# Mutating a nanobody against a KTSC domain-containing protein

The target is a KTSC domain-containing protein from Rathayibacter sp. VKM Ac-2801.

Target sequence: MNRNRVVSSNVAEVGYDPTTKILEVAFVNGGVYQYLDIPGPLYDELITAPSIGRYLHARIKNAGYTVLRLA

Starting nanobody, numbered sequentially along the chain: QVQLVESGGGLVQAGASLRLSCAASGSISTSGINVMGWYRQAPGKQRELVAAILLGSGYTNYADSVKGRFTISRDRAKNMVYLQMNSLKPEDTAVYYCNFRSISSGGGEESWGQGTQVTVSS

In silico complex, binder last:
Amino acid sequence: MNRNRVVSSNVAEVGYDPTTKILEVAFVNGGVYQYLDIPGPLYDELITAPSIGRYLHARIKNAGYTVLRLA
Amino acid sequence: QVQLVESGGGLVQAGASLRLSCAASGSISTSGINVMGWYRQAPGKQRELVAAILLGSGYTNYADSVKGRFTISRDRAKNMVYLQMNSLKPEDTAVYYCNFRSISSGGGEESWGQGTQVTVSS
Repeated sequence: MNRNRVVSSNVAEVGYDPTTKILEVAFVNGGVYQYLDIPGPLYDELITAPSIGRYLHARIKNAGYTVLRLA
Repeated sequence: QVQLVESGGGLVQAGASLRLSCAASGSISTSGINVMGWYRQAPGKQRELVAAILLGSGYTNYADSVKGRFTISRDRAKNMVYLQMNSLKPEDTAVYYCNFRSISSGGGEESWGQGTQVTVSS
């Protein structure tokens, strides 16, 4: 999946495919993860949040979406 | 780099309205996702999000404390973002900062304006 760089202390890149609803996240300290079944509005809220990293932890990682580690 | 210039701050009484403007200039990626917004910082407090907008789609995000009173909008042709602030309260007193963030393959970018003072007297 194509990813783009973001300004964050712990998230390096994000990518989102609205057709498959897969959010892909590359972390600064390593690790690449895919979160499945992410609605488009949730992605829009993530990228407008004051902290992408805090939003990801609070609303996506802790919300029970299926996650896959790619690296 | 993106440069930001805010305007529209001032001293008003509670219940009044103000409109802040932010002009963005410089190298703005047309292929990336560009986010502009307003943050504010009161004395002795941390800077907090007020409102943000995706320049491309127009999606907006508001802090709970300003929902229904503040409206963020954009003029894509002029790279301008506006904050309409209605029903102002003394608690809205702060320095308001314009923010730009990009999400692009060329690299993430963030810029801040110098700030504009908004003071709401009771």

Every structure and outcome here comes from computation, and none has been measured.

## Y59N/G108W

The starting nanobody is the first reference. Its Tyr59, in CDR2, rests against target Asp44, Glu45 and Thr48, while Gly108, in CDR3, grazes target Arg5, Val6 and Val7. How does the Y59N/G108W design compare in affinity?

It is predicted to fall far short of the reference, and has no reliable placement on the target. Losing the ring at 59 or crowding the loop with tryptophan could each be responsible.

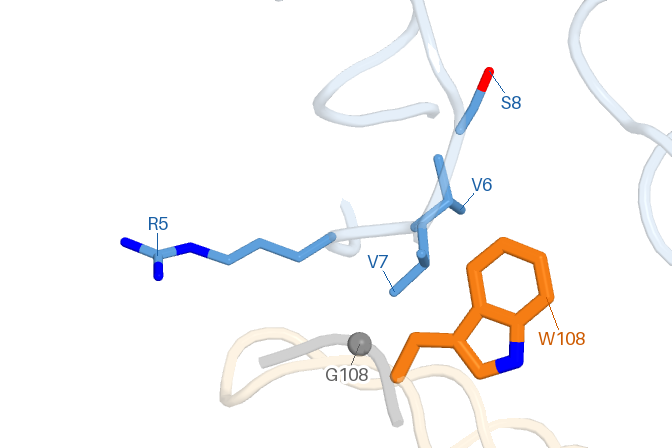
G108W beside target Arg5, Val6 and Val7, with the old side chain gray, the new one orange and target residues blue. Each close-up shows one of several predicted models, with close polar atoms joined by dashes; a bond that most other predictions lack is treated as absent in the text.

## A52T/Y59N

Binder Ala52 lightly brushes target Thr48, on the same helix that binder Tyr59 covers. Imagine a design that differs from the reference only by A52T/Y59N. How would its affinity compare?

Its predicted affinity is much lower, and its position is uncertain. Y59N is common to both losses so far, which suggests that a small amide cannot replace the broad aromatic face, though it is never tested alone.

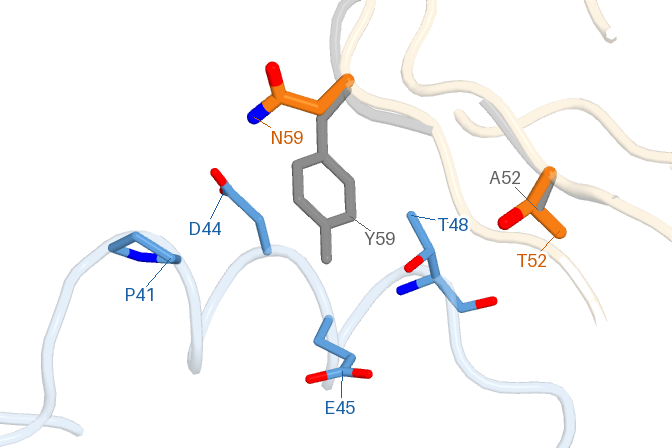
A52T/Y59N overlaid on the reference pose, near target Asp44, Glu45 and Thr48.

## R101I/I103A

In CDR3, Arg101 hydrogen-bonds to the backbone of target Ile47, Thr48 and Ala49, and Ile103 nestles against target Asn4, Val6 and Ile47. Would R101I/I103A be worth keeping?

No, predicted binding declines steeply, and no clear binding geometry emerges. Isoleucine's side chain cannot donate hydrogen bonds, and alanine offers little nonpolar surface, so both mutations may remove something useful.

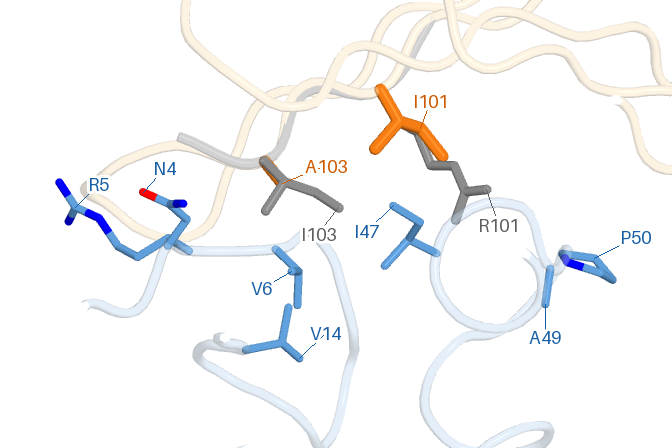
R101I/I103A overlaid on the reference pose, with target Asn4, Val6, Ile47 and Ala49.

## Y59I/S104Y

Binder Tyr59 lies along target Asp44, Glu45 and Thr48, and binder Ser104 shares a backbone-to-backbone hydrogen bond with target Arg5. What does Y59I/S104Y do to binding?

It greatly weakens modelled binding, leaving the new contacts unresolved. Isoleucine may cover the helix less well than a flat ring. Tyrosine at 104 keeps the same backbone atoms, but its bulk could push them out of alignment.

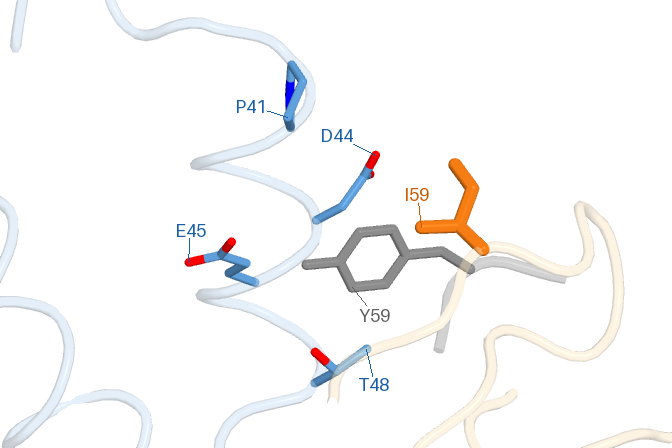
Y59I with target Pro41, Asp44, Glu45 and Thr48.

## L54H/S105L

Leu54 in CDR2 sits against target Asp44, Ile47 and Thr48, while Ser105 in CDR3 makes a backbone hydrogen bond to target Asn4. Does L54H/S105L help or hurt?

It hurts predicted binding, though less severely than the preceding mutations. The complex is too uncertain to read contacts from. Polar histidine may suit target Ile47 less well than leucine does, but the mutation at 105 could also matter.

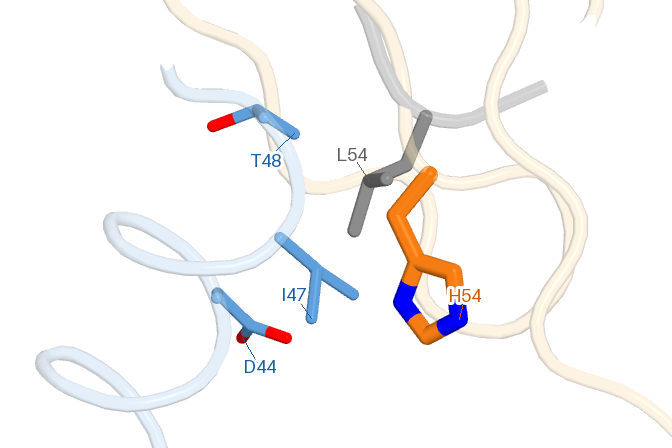
L54H beside target Asp44, Ile47 and Thr48.

## I103N

Binder Ile103 meets Asn4 and Val6 in the target's N-terminal loop as well as Ile47 in its helix. How does a design carrying only I103N compare with the reference?

It falls far short in the prediction, with no dependable docking position. Here the loss belongs to a single mutation. Asparagine is not far from isoleucine in size but is polar, so the site probably needs a hydrophobic surface.

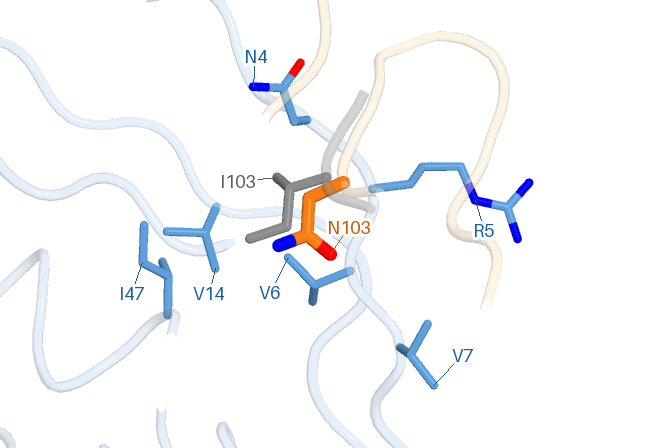
I103N among target Asn4, Val6, Val7 and Ile47.

## R101W/I103D

Suppose R101W/I103D replaces both the binder arginine that bonds to the backbone around target Thr48 and the isoleucine that touches target Asn4, Val6 and Ile47. Where would affinity stand?

It is computed to be much lower, and the nanobody cannot be placed with confidence. Burying aspartate among nonpolar side chains is likely costly, and rigid tryptophan is unlikely to reproduce arginine's hydrogen bonds.

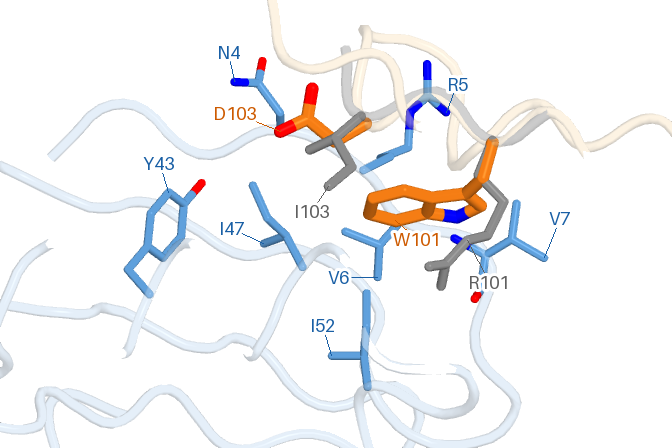
R101W/I103D overlaid on the reference pose, near target Val6, Tyr43, Ile47 and Ile52.

## I103Y

I103Y puts an aromatic side chain where the binder's isoleucine contacts target Asn4, Val6 and Ile47. Would it be worth adopting?

Yes, predicted binding improves, and this design becomes the reference. Tyr103 retains target Val6 and Ile47, gives up Asn4, and reaches Val7 and Ile52. The larger ring probably fills the hydrophobic space between the target's loop and helices more completely.

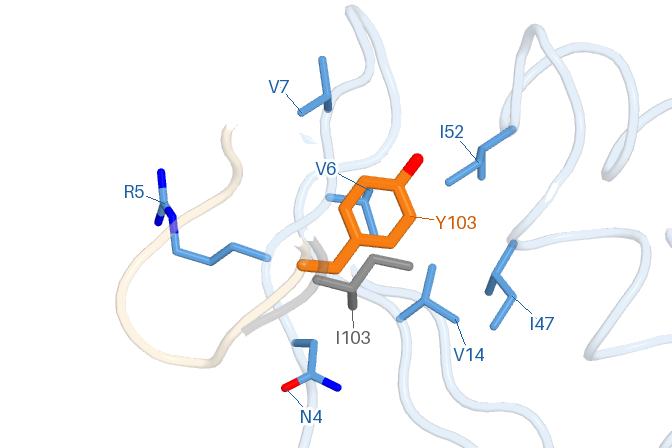
I103Y among target Val6, Val7, Ile47 and Ile52.

## L54F/G108N

With Tyr103 in place, binder Leu54 still leans on target Asp44, Ile47 and Thr48, and binder Gly108 skims target Arg5 and Val7. What effect does L54F/G108N have?

It sharply weakens predicted binding, and the arrangement of the partners is unclear. Phenylalanine is hydrophobic like leucine, so any harm at 54 would more likely come from size or shape. The loop may also depend on glycine's flexibility at 108.

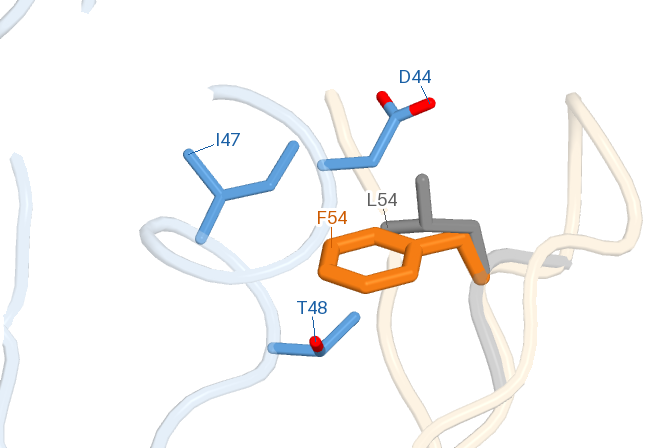
L54F overlaid on the reference pose, beside target Asp44, Ile47 and Thr48.

## G108D/E109T

Binder Gly108 makes only glancing contact with target Arg5 and Val7, as does binder Glu109 with that valine. Is G108D/E109T a help or a hindrance?

It is a major hindrance to modelled binding and yields no trustworthy complex. Moving a negative charge toward target Arg5 might look attractive, but brings no net benefit here. The faint original contacts do not explain so large a loss.

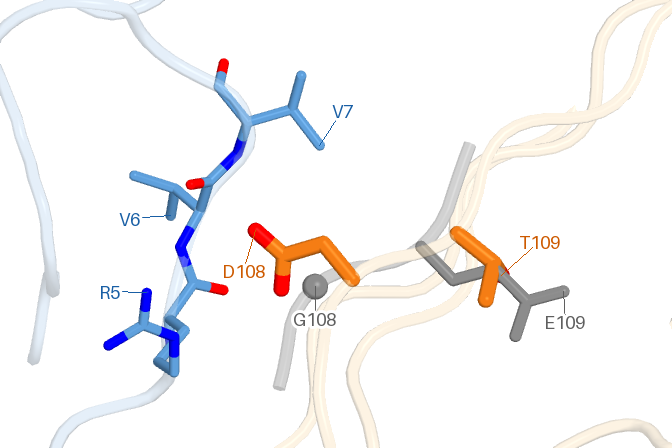
G108D/E109T next to target Arg5, Val6 and Val7.

## S102L/Y103E

Binder Ser102 has no consistent contact with the target, whereas its neighbor Tyr103 fits against target Val6, Val7, Ile47 and Ile52. How does S102L/Y103E measure up to the reference?

It is expected to bind far less well, and its orientation is unsettled. A charge in the hydrophobic site is the likelier cause, although this pair cannot separate that from the leucine's effect.

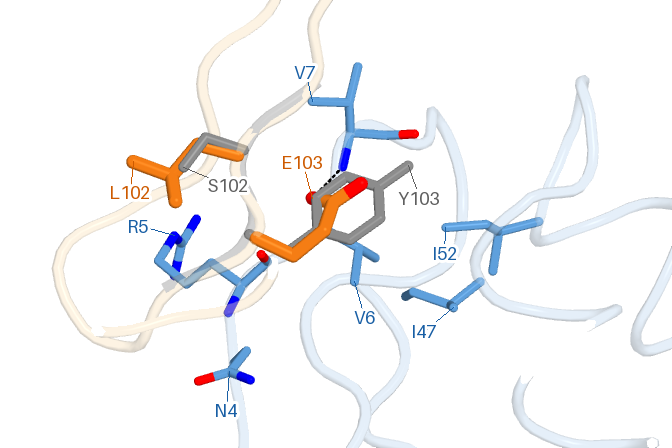
S102L/Y103E with target Val6, Val7, Ile47 and Ile52.

## Y59M/S104W

In the current reference, binder Tyr59 touches target Asp44 and Glu45, and the backbone of binder Ser104 pairs with that of target Arg5. Picture the same design with Y59M/S104W. How would its affinity compare?

Predicted affinity is far lower, with no well-defined interface. The result echoes Y59I/S104Y: both designs remove the ring at 59 and add a large one at 104, so either change could be the problem.

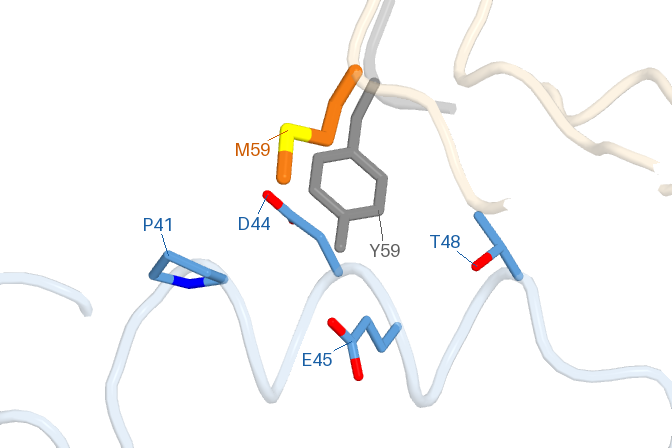
Y59M near target Pro41, Asp44, Glu45 and Thr48.

## Y103E

Binder Tyr103 spans target Val6, Val7, Ile47 and Ile52. Would Y103E be worth keeping on its own, with binder Ser102 left intact?

No, computed binding drops heavily, again without a credible placement. Glutamate alone is therefore enough to cause a large loss. It probably sacrifices the ring's packing while forcing a carboxylate to shed water among nonpolar neighbors.

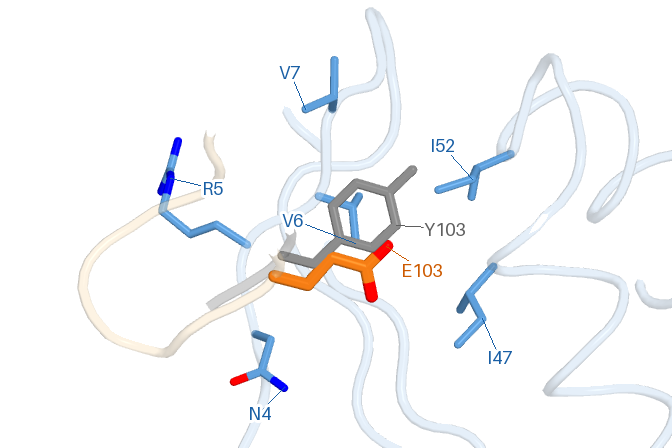
Y103E among target Val6, Val7, Ile47 and Ile52.

## Y59F/S104T

Binder Tyr59 rests on target Asp44 and Glu45, and binder Ser104 holds target Arg5 backbone to backbone. What does Y59F/S104T, which removes a hydroxyl and adds a methyl group, do to binding?

It greatly strengthens predicted binding, and both mutations join I103Y in the reference. Phe59 touches the same target residues and Thr104 keeps the hydrogen bond, so the contacts alone do not explain the gain. The ring may sit better without its hydroxyl, or beta-branched threonine may steady an extended backbone. Neither mutation can be credited separately.

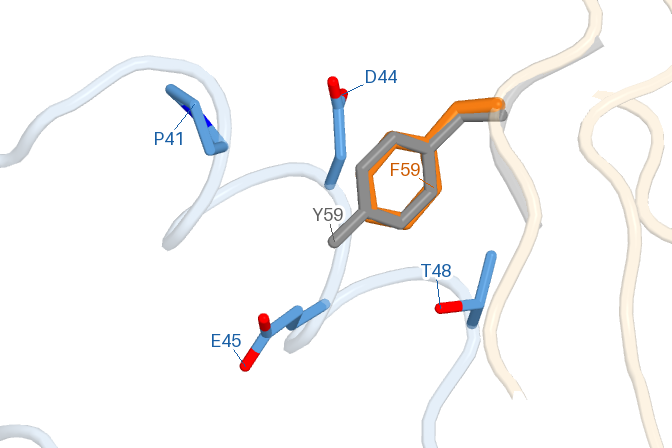
Y59F beside target Pro41, Asp44, Glu45 and Thr48.

## A52Y/R101L

Binder Ala52 now sits snugly against target Thr48, and binder Arg101 hydrogen-bonds to the backbone of target Thr48 and Ala49. Does A52Y/R101L help or hurt?

It hurts badly in the prediction, and no convincing complex forms. Tyrosine may be too large for alanine's space, while leucine, like the earlier replacements at 101, lacks arginine's long reach with a hydrogen-bonding tip.

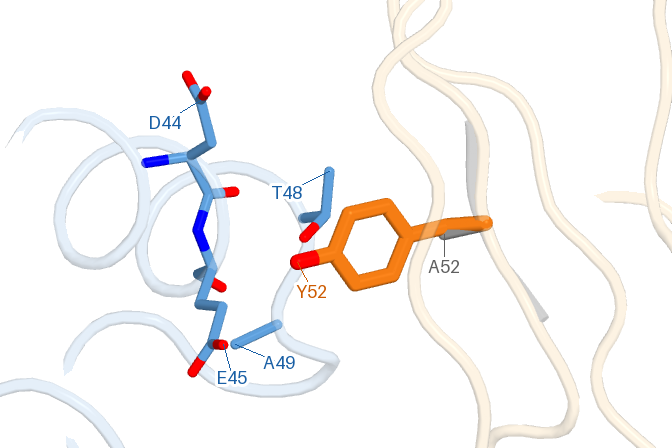
A52Y overlaid on the reference pose, with target Asp44, Glu45, Thr48 and Ala49.

## G107E/G108Q

Binder Gly107 just reaches target Arg5, and binder Gly108 brushes target Arg5 and Val7. How does G107E/G108Q fare against the reference?

It is predicted to fall far behind. Glu107 still only grazes target Arg5, while Gln108 makes fuller contact with target Arg5, Val6 and Val7, so added contact does not guarantee a better design. The loop may need a shape that glycine adopts easily, which would fit the losses in every design that replaces Gly108.

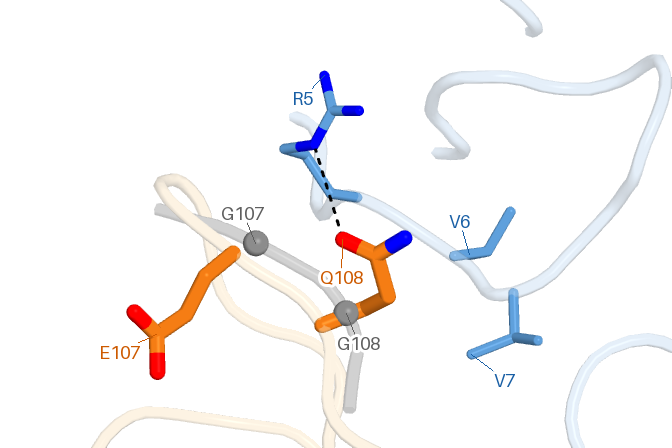
G107E/G108Q alongside target Arg5, Val6 and Val7.

## V35T/T104D

Val35 in CDR1 presses against target Thr48, and binder Thr104 bonds to the backbone of target Arg5. If a design differed only by V35T/T104D, what would become of its affinity?

It would be much lower by prediction, with the binding geometry left in doubt. Threonine resembles valine in shape but brings a hydroxyl into a packed spot, and aspartate at 104 may favor the extended backbone less. Either could contribute.

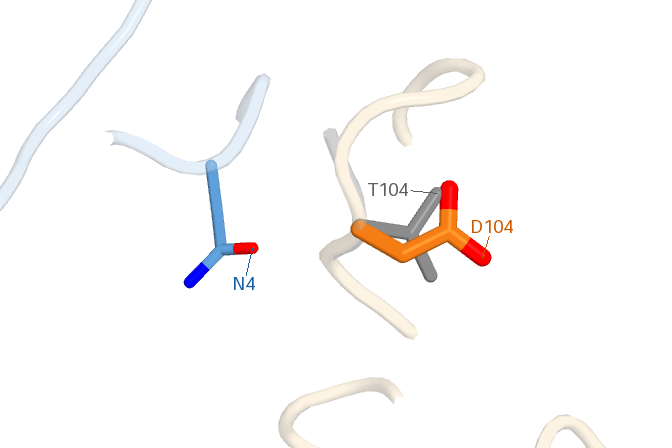
T104D near target Asn4.

## L54I/G106Y

Binder Leu54 contacts target Asp44, Ile47 and Thr48, while binder Gly106 has only a light touch on target Arg5. Would L54I/G106Y be worth keeping?

Yes, modelled binding improves, and both mutations are carried forward. Ile54 meets the same target residues, and Tyr106 still only skims target Arg5, so the contacts offer no clear cause. Isoleucine's branching may fit the helix better, but the tyrosine could equally be responsible.

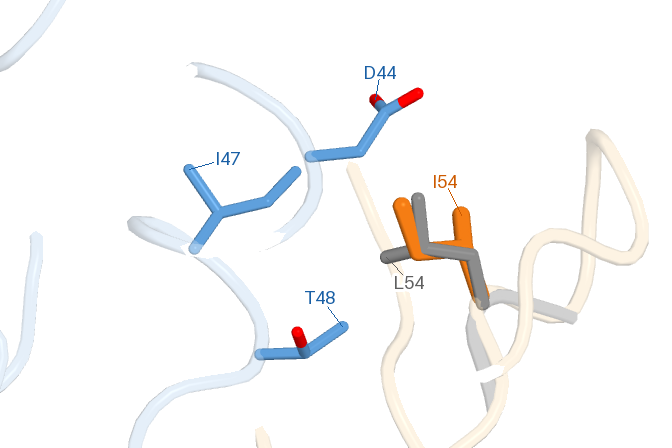
L54I against target Asp44, Ile47 and Thr48.

## What does this target want from a binder?

The best design overall carries L54I/Y59F/I103Y/S104T/G106Y. Its interface is modelled with confidence, and it is predicted to bind far better than the starting nanobody.

Final sequence: QVQLVESGGGLVQAGASLRLSCAASGSISTSGINVMGWYRQAPGKQRELVAAIILGSGFTNYADSVKGRFTISRDRAKNMVYLQMNSLKPEDTAVYYCNFRSYTSYGGEESWGQGTQVTVSS

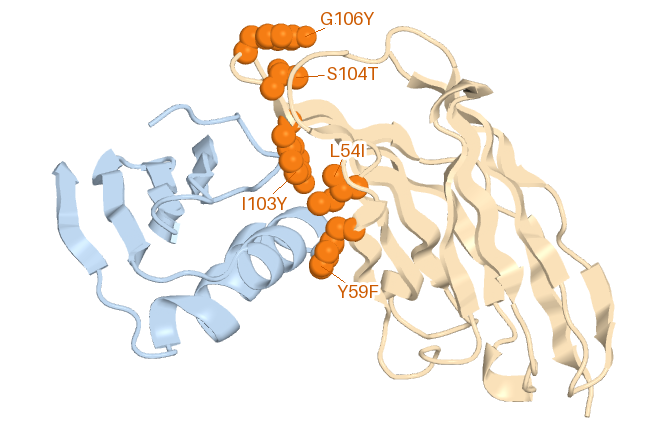
The whole final complex, with the target pale blue, the binder pale orange and side chains that differ from the start as orange spheres.

The predictions favor a large, mostly hydrophobic side chain at binder position 103, the only position mutated on its own. Tyrosine outperforms isoleucine, and in the final complex it lies against target Arg5, Val6, Val7 and Ile52. Next to it, binder Thr104 and Ser105 make backbone hydrogen bonds to target Arg5 and Asn4, respectively, and a small, uncharged residue appears to suit 104.

Along the target helix from Asp44 to Thr48, the favored designs have an aromatic ring at binder position 59 and a branched aliphatic side chain at 54. Binder Ile33 meets target Ile47, while binder Val35 and Ala52 flank target Thr48 and binder Asn61 hydrogen-bonds to it. Framework Tyr39 and Leu49 cover target Pro50, and binder Arg101 bonds to the backbone of target Ala49 and Pro50.

The predictions argue most directly against small polar or acidic residues at binder position 103. With less certainty, because the mutations come in pairs, they also favor keeping Arg101, Gly108 and the ring at 59, and avoiding bulky aromatics at 52, 54 and 104.